How does a small helical protein grip a surface that mixes exposed hydrocarbon with charge? It has to cover the nonpolar side chains while leaving the charged ones either a partner or access to water. Our target is Rof, a bacterial transcriptional antiterminator, and the site spans a helix, a loop and a neighbouring strand.

Target sequence: MVKEADGYQPIDCALHDELLARATLRRPVELSYLDEANEERTVRGRIVDVFARDRAEYLRLEGGLEVRLDKLTRLDGEKVR

Starting binder: SSKRAERAARYKAEVEKLLGGDSELSSKVSDFMARAMKGEASPEEFEKLLSQISDPDTKRKLIRIYWRVLKEQ

The predicted pose of the binder on its target:
Amino acid sequence: MVKEADGYQPIDCALHDELLARATLRRPVELSYLDEANEERTVRGRIVDVFARDRAEYLRLEGGLEVRLDKLTRLDGEKVR
Amino acid sequence: SSKRAERAARYKAEVEKLLGGDSELSSKVSDFMARAMKGEASPEEFEKLLSQISDPDTKRKLIRIYWRVLKEQ
């Protein structure tokens, strides 16, 4: 089984820094992202980790949801791609 | 361990570059990072320290230092 994340593209350093700020300060966020069916989902919560796995970067929310960073579409109401 | 002491010294040097070696705020932030390396610090304390800084680039760099401290535990 291939464990690499196909097609991952690194996000801008500015967006990465914004995610780290919220993670380190434990600020609740509202995130929108494209799921596996390419449908936009919106969730709220605190980011508990930002990490790399299989040549891709992810965030993890409280509750266990993991979102690949290049799938994010909005952070706190602002488009990020 | 001696590796922890070396990292703490590096973090202190990084903080001093950003805030000034003779600054009370630099000392407080350096002490914060050392305590964070031991799991003895809180994000609320860090936020209070950041509130004393107006320069966004300085805040961003301090956040990166704190993140590295957290990930190295």

All structures and binding effects here are model predictions, not experimental findings.

The binder touches the target through helices 3 and 4. Each variant is built from the best design so far, called the reference, and compared with it.

## Variant 1

Problem: Do L to M at position 50, W to H at position 67 and L to Y at position 70 improve predicted binding?

Solution: No, it declines sharply. In the reference, binder W67 on helix 4 lies against target L20, A23, T24, D49 and V50. Binder L70 grazes target T24, while L50 on helix 3 has no steady partner. The variant cannot be placed reliably, so its contacts are unknown. Smaller, more polar histidine may cover this patch poorly. We keep the starting design.

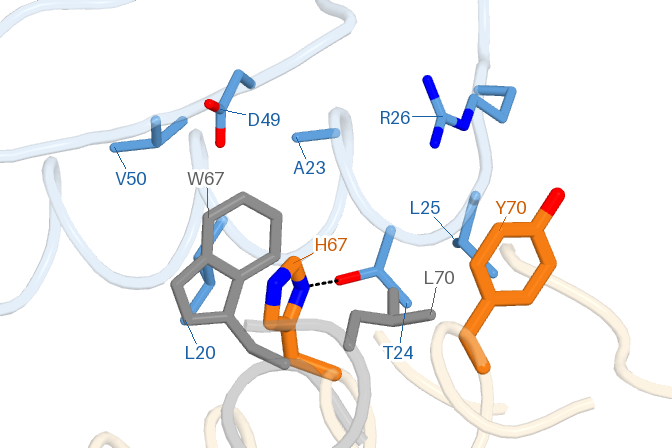
W to H at position 67 and L to Y at position 70 near target L20, T24 and V50, with old side chains gray, new ones orange and target residues blue. In every panel, a dashed line is a polar contact in that particular model; the text follows the consensus of the predictions, so the two can differ.

## Variant 2

Problem: Do E to A at position 47, R to E at position 60 and I to T at position 63 favour or disfavour binding?

Solution: They strongly disfavour it in the model. Binder E47 on helix 3 normally forms a salt bridge with target R27. On helix 4, R60 pairs with target D17, and I63 rests on target L20 and A21. No dependable pose emerges. Plausibly, glutamate repels D17 and threonine's hydroxyl suits the nonpolar patch badly.

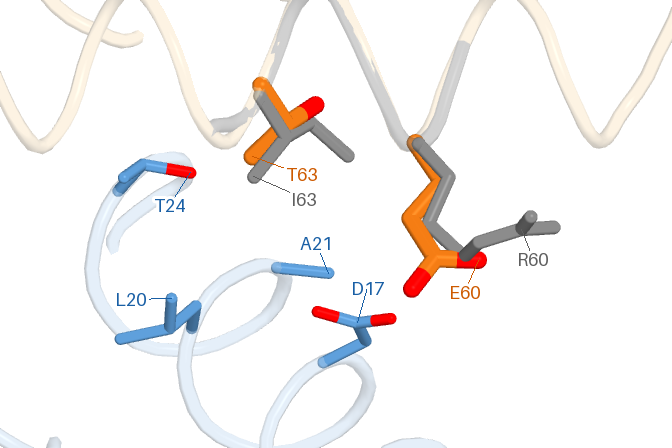
I to T at position 63 and R to E at position 60, overlaid on the earlier pose near target D17, L20 and A21.

## Variant 3

Problem: Say we introduce E to S at position 47, K to E at position 48 and I to V at position 63. Gain, loss or no real change?

Solution: A predicted gain. Binder S47 gives up the bridge to target R27 and only brushes L25, so that bridge appears dispensable. V63, one carbon smaller than isoleucine, still meets target L20 and A21. Position 48 on helix 3 has no steady target contact either way. The contacts do not explain the gain, but all three replacements enter the reference.

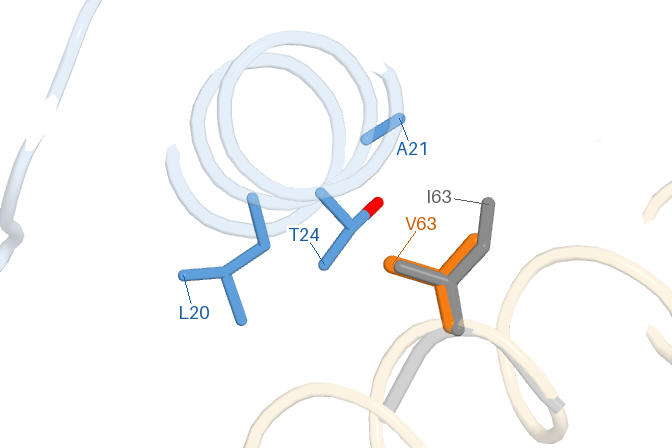
I to V at position 63 beside target L20, A21 and T24.

## Variant 4

Problem: Any binding benefit from S to K at position 47, W to Y at position 67 and K to R at position 71?

Solution: None, the combination is a large predicted liability. Binder K71 on helix 4 normally bridges to target D49. Arginine keeps the charge and tyrosine stays aromatic, yet the variant finds no convincing placement. Tyrosine may cover too little of tryptophan's patch, and K47 may repel target R27.

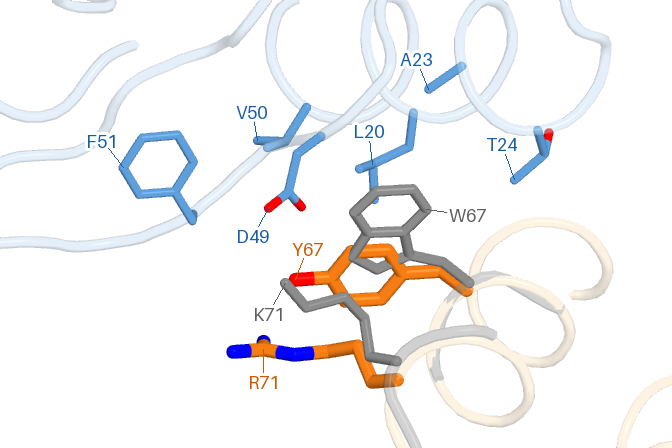
W to Y at position 67 and K to R at position 71, overlaid on the earlier pose near target L20, D49 and V50.

## Variant 5

Problem: Is predicted binding improved by L to V at position 50, V to H at position 63 and W to I at position 67?

Solution: No, it falls steeply, and the binding geometry becomes uncertain. Binder V63 and W67 both cover target L20 in the reference. Histidine brings polarity there, and isoleucine lacks a broad ring, so both could weaken the packing. The smaller V50 may also matter.

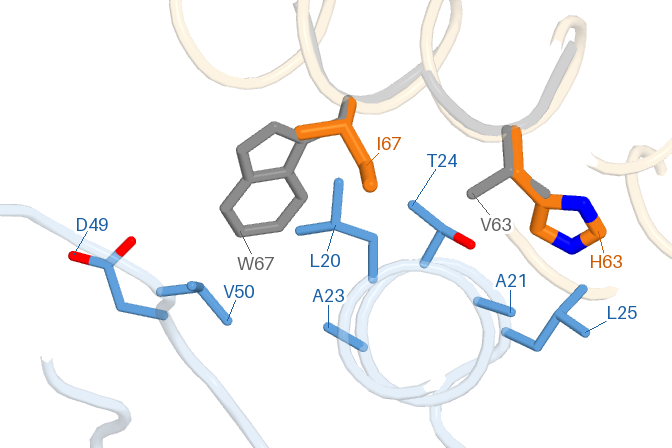
W to I at position 67 and V to H at position 63, overlaid on the earlier pose near target L20, A21 and V50.

## Variant 6

Problem: Do S to Y at position 47 and R to E at position 64 help or hinder binding?

Solution: They are predicted to hinder it greatly. Binder R64 on helix 4 forms a salt bridge with target D17, which glutamate cannot make. Tyrosine also adds bulk where serine just reaches target L25. Without a trustworthy pose, both explanations remain inferences.

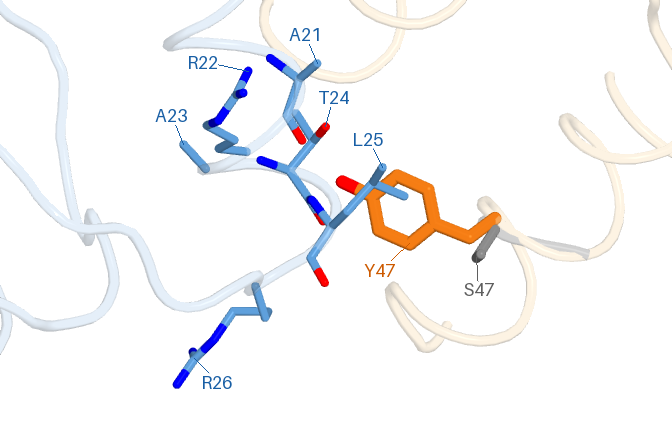
S to Y at position 47, overlaid on the earlier pose near target T24, L25 and R26.

## Variant 7

Problem: Suppose we make V to L at position 63 and W to Y at position 67. Gain, loss or no real change?

Solution: A large computed loss, with no well-defined pose. Both replacements look conservative, but leucine branches differently from valine and tyrosine is smaller than tryptophan. The surface around target L20 may be selective for shape. The reference stands.

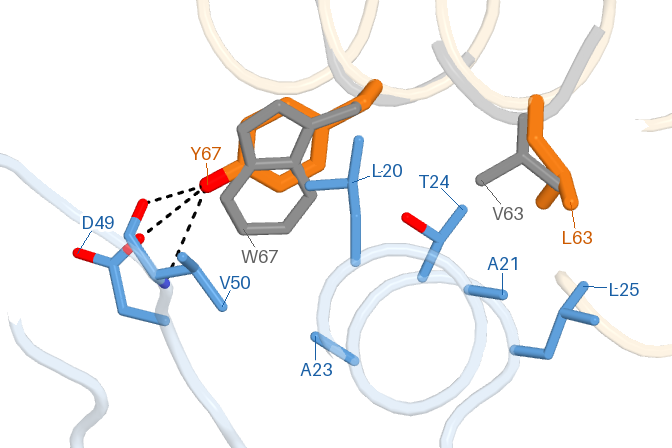
W to Y at position 67 and V to L at position 63 near target L20, A21 and T24.

## Variant 8

Problem: Is there any benefit from P to N at position 43, F to W at position 46 and R to L at position 64?

Solution: None, predicted binding suffers badly. On binder helix 3, N43 keeps proline's contact with target R26 but loses L25. W46 retains phenylalanine's contact with L25 and adds packing and a hydrogen bond to target T24, which binder W67 no longer touches. L64 merely skims target D17 and L20. The new hydrogen bond apparently cannot offset the lost salt bridge and packing.

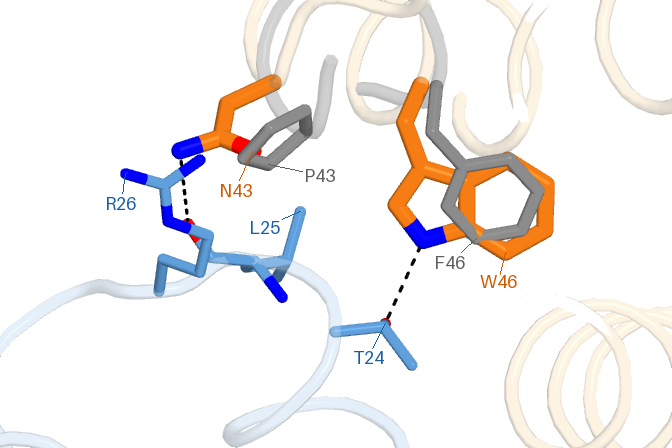
P to N at position 43 and F to W at position 46 beside target T24, L25 and R26.

## Variant 9

Problem: Do L to F at position 19 and D to R at position 57 improve predicted binding?

Solution: Yes, it improves. Neither binder position, 19 on helix 1 or 57 on helix 4, steadily touches the target before or after. Binder F46, however, now reaches target T24. An indirect adjustment of the helices is one possible cause. Both replacements carry forward.

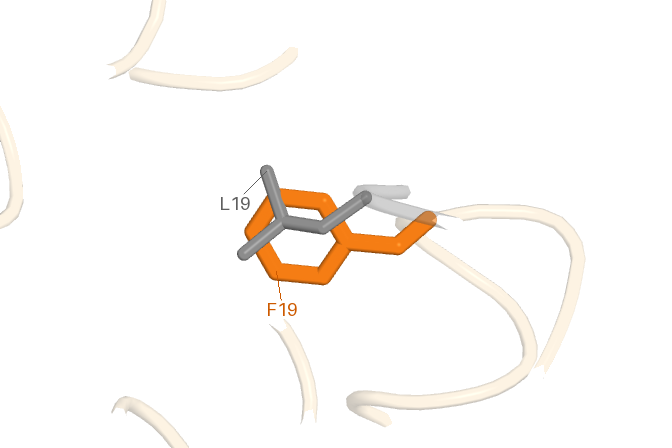
L to F at position 19, with no target residue close enough to draw.

## Variant 10

Problem: Do R to I at position 64, Y to E at position 66 and K to R at position 71 favour or disfavour binding?

Solution: They disfavour it heavily in the prediction, which settles on no clear pose. Isoleucine cannot bridge to target D17. Binder Y66 on helix 4 normally leans on target T24, and glutamate substitutes a charge for that ring. Either could cost more than the change opposite target D49.

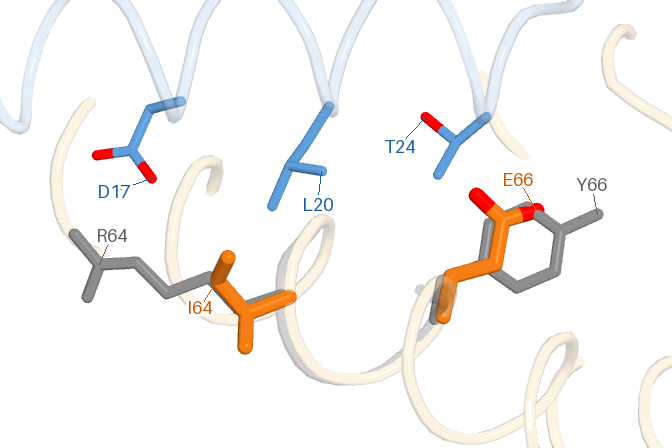
R to I at position 64 and Y to E at position 66, overlaid on the earlier pose near target D17, L20 and T24.

## Variant 11

Problem: Say we engineer P to E at position 43, S to N at position 47 and Y to W at position 66. Gain, loss or no real change?

Solution: A large predicted loss, and the docking is unresolved. Glutamate might seem suited to target R26, but it removes the proline ring that fits against L25 and R26. N47 and W66 also add bulk near target L25 and T24, so the cause remains open.

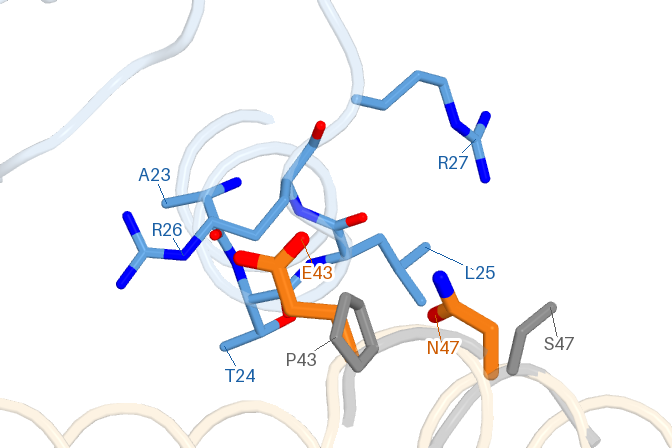
P to E at position 43 and S to N at position 47, overlaid on the earlier pose near target L25, R26 and R27.

## Variant 12

Problem: Any benefit from V to T at position 63, R to K at position 64 and K to R at position 71?

Solution: None, the model finds a severe penalty and no reliable placement. Charges are preserved, but lysine and arginine differ in reach and hydrogen bonding, which may matter at target D17 and D49. Threonine resembles valine in shape but offers a hydroxyl to nonpolar target L20 and A21.

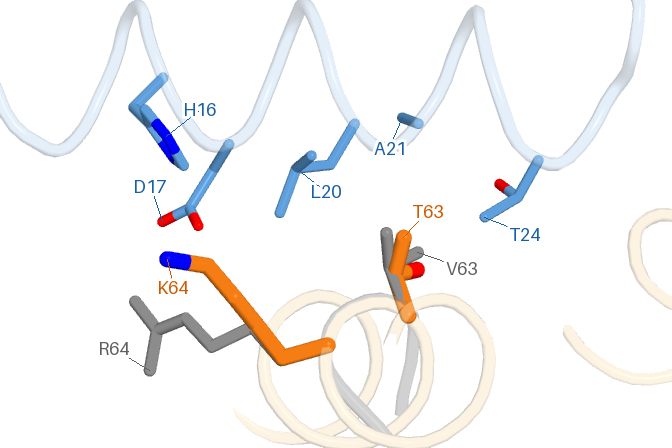
R to K at position 64 and V to T at position 63, overlaid on the earlier pose near target D17, L20 and A21.

## Variant 13

Problem: Does predicted binding improve with E to L at position 14, V to A at position 29 and Q to E at position 52?

Solution: Yes, it does. These positions lie on binder helices 1, 2 and 3, respectively, and none holds a steady target contact in either form. The contacts offer no explanation, though an effect on the fold is possible. This variant becomes the reference.

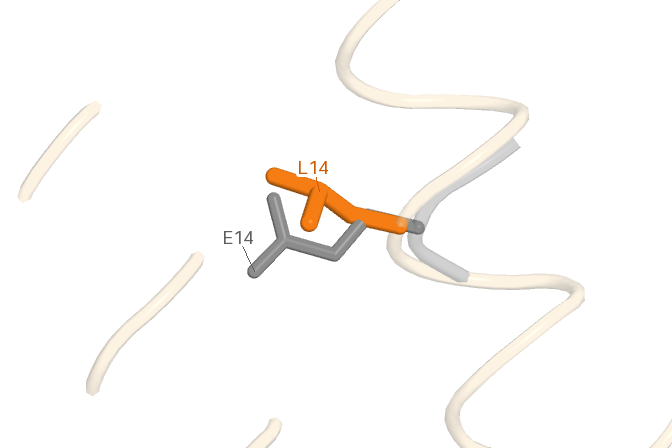
E to L at position 14, with no target residue near enough to show.

## Variant 14

Problem: Do P to R at position 43, S to E at position 47 and V to I at position 63 help or hinder binding?

Solution: They hinder predicted binding considerably. Binder R43 keeps the contacts with target L25 and R26 and hydrogen-bonds to the T24 backbone, but brings positive charge close to R26. E47 meets target L25 and restores the R27 bridge. I63 retains target A21 but trades L20 for T24. Binder F46 loses T24, and binder L50 loses the L25 contact it has in the reference. Repulsion and disturbed packing probably outweigh the new bonds.

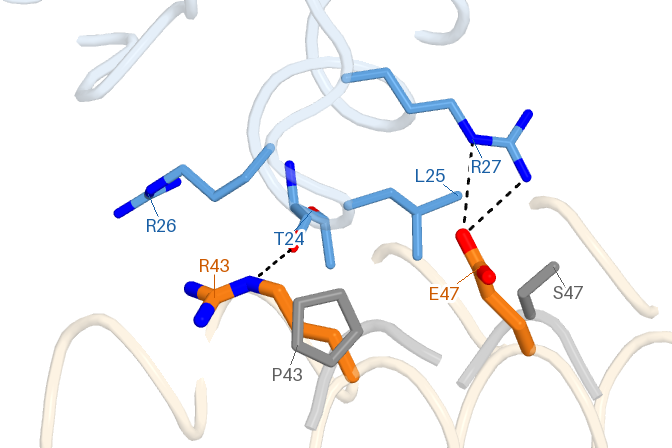
P to R at position 43 and S to E at position 47 beside target T24, L25, R26 and R27.

## Variant 15

Problem: Suppose we make R to E at position 64 and K to L at position 71. Gain, loss or no real change?

Solution: A steep predicted loss, with no credible pose. Neither new side chain can form its predecessor's salt bridge, to target D17 and D49 respectively. Helix 4 probably relies on these charges flanking W67.

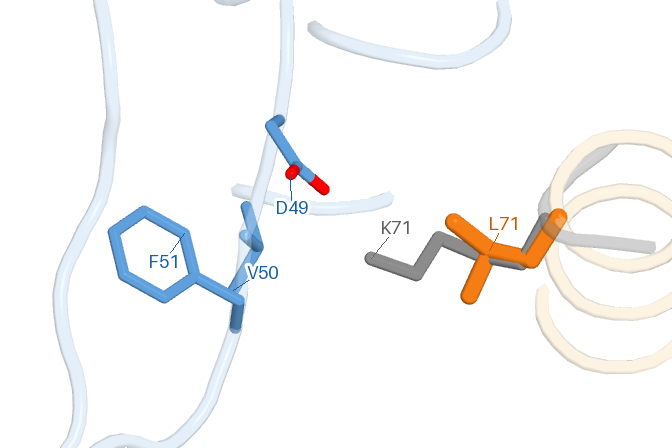
K to L at position 71, overlaid on the earlier pose near target D49, V50 and F51.

## Variant 16

Problem: Any benefit from F to W at position 46 and R to E at position 64?

Solution: None, they are a major liability in the model. Binder W46 keeps the packing on target T24 and L25 and hydrogen-bonds to T24, while S47 gains a hydrogen bond to target R27. But E64 puts a negative charge beside target D17. Binder P43 and L50 also lose target L25, and W67 loses target V50. Repulsion is a likely contributor, though W46 is never tested alone.

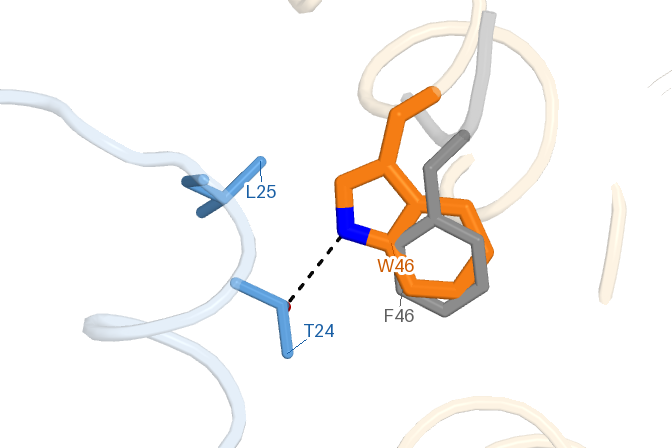
F to W at position 46 beside target T24 and L25.

## What the target asks of a binder

The best design is variant 13, which includes the replacements from variants 3 and 9. Its predicted binding is far better than the start's, and its interface is modelled with confidence.

Final binder: SSKRAERAARYKALVEKLFGGDSELSSKASDFMARAMKGEASPEEFSELLSEISDPRTKRKLVRIYWRVLKEQ

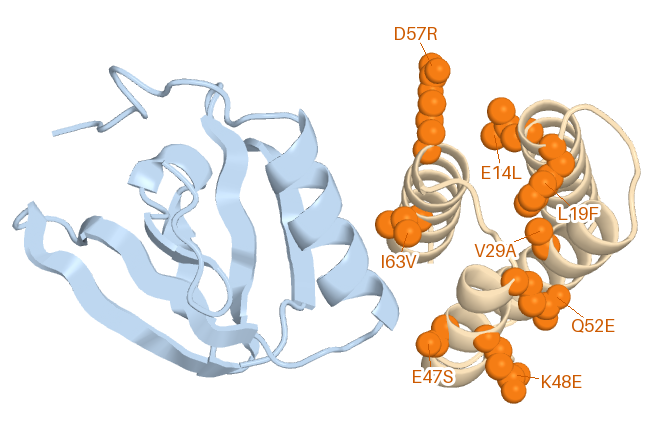
The final complex, with the target pale blue, the binder pale orange and side chains that differ from the start as orange spheres.

The predictions favour a nonpolar centre flanked by positive charge. On binder helix 4, W67 spreads a broad ring over target L20, A23, T24, D49 and V50, compact V63 covers L20 and A21, and Y66 rests on T24. Binder R60 and R64 pair with target D17, and K71 with D49. On helix 3, P43, F46 and L50 gather around target L25, and a small serine suffices at position 47.

The predictions discourage smaller side chains at binder position 67, polar ones at 63, any departure from arginine at 64, and like charges facing target D17 or R26. They also suggest that an extra hydrogen bond is a poor trade for established packing, and that positions away from the interface are worth exploring. Because every variant combines replacements, these preferences are inferred from patterns, and no single residue's contribution is isolated.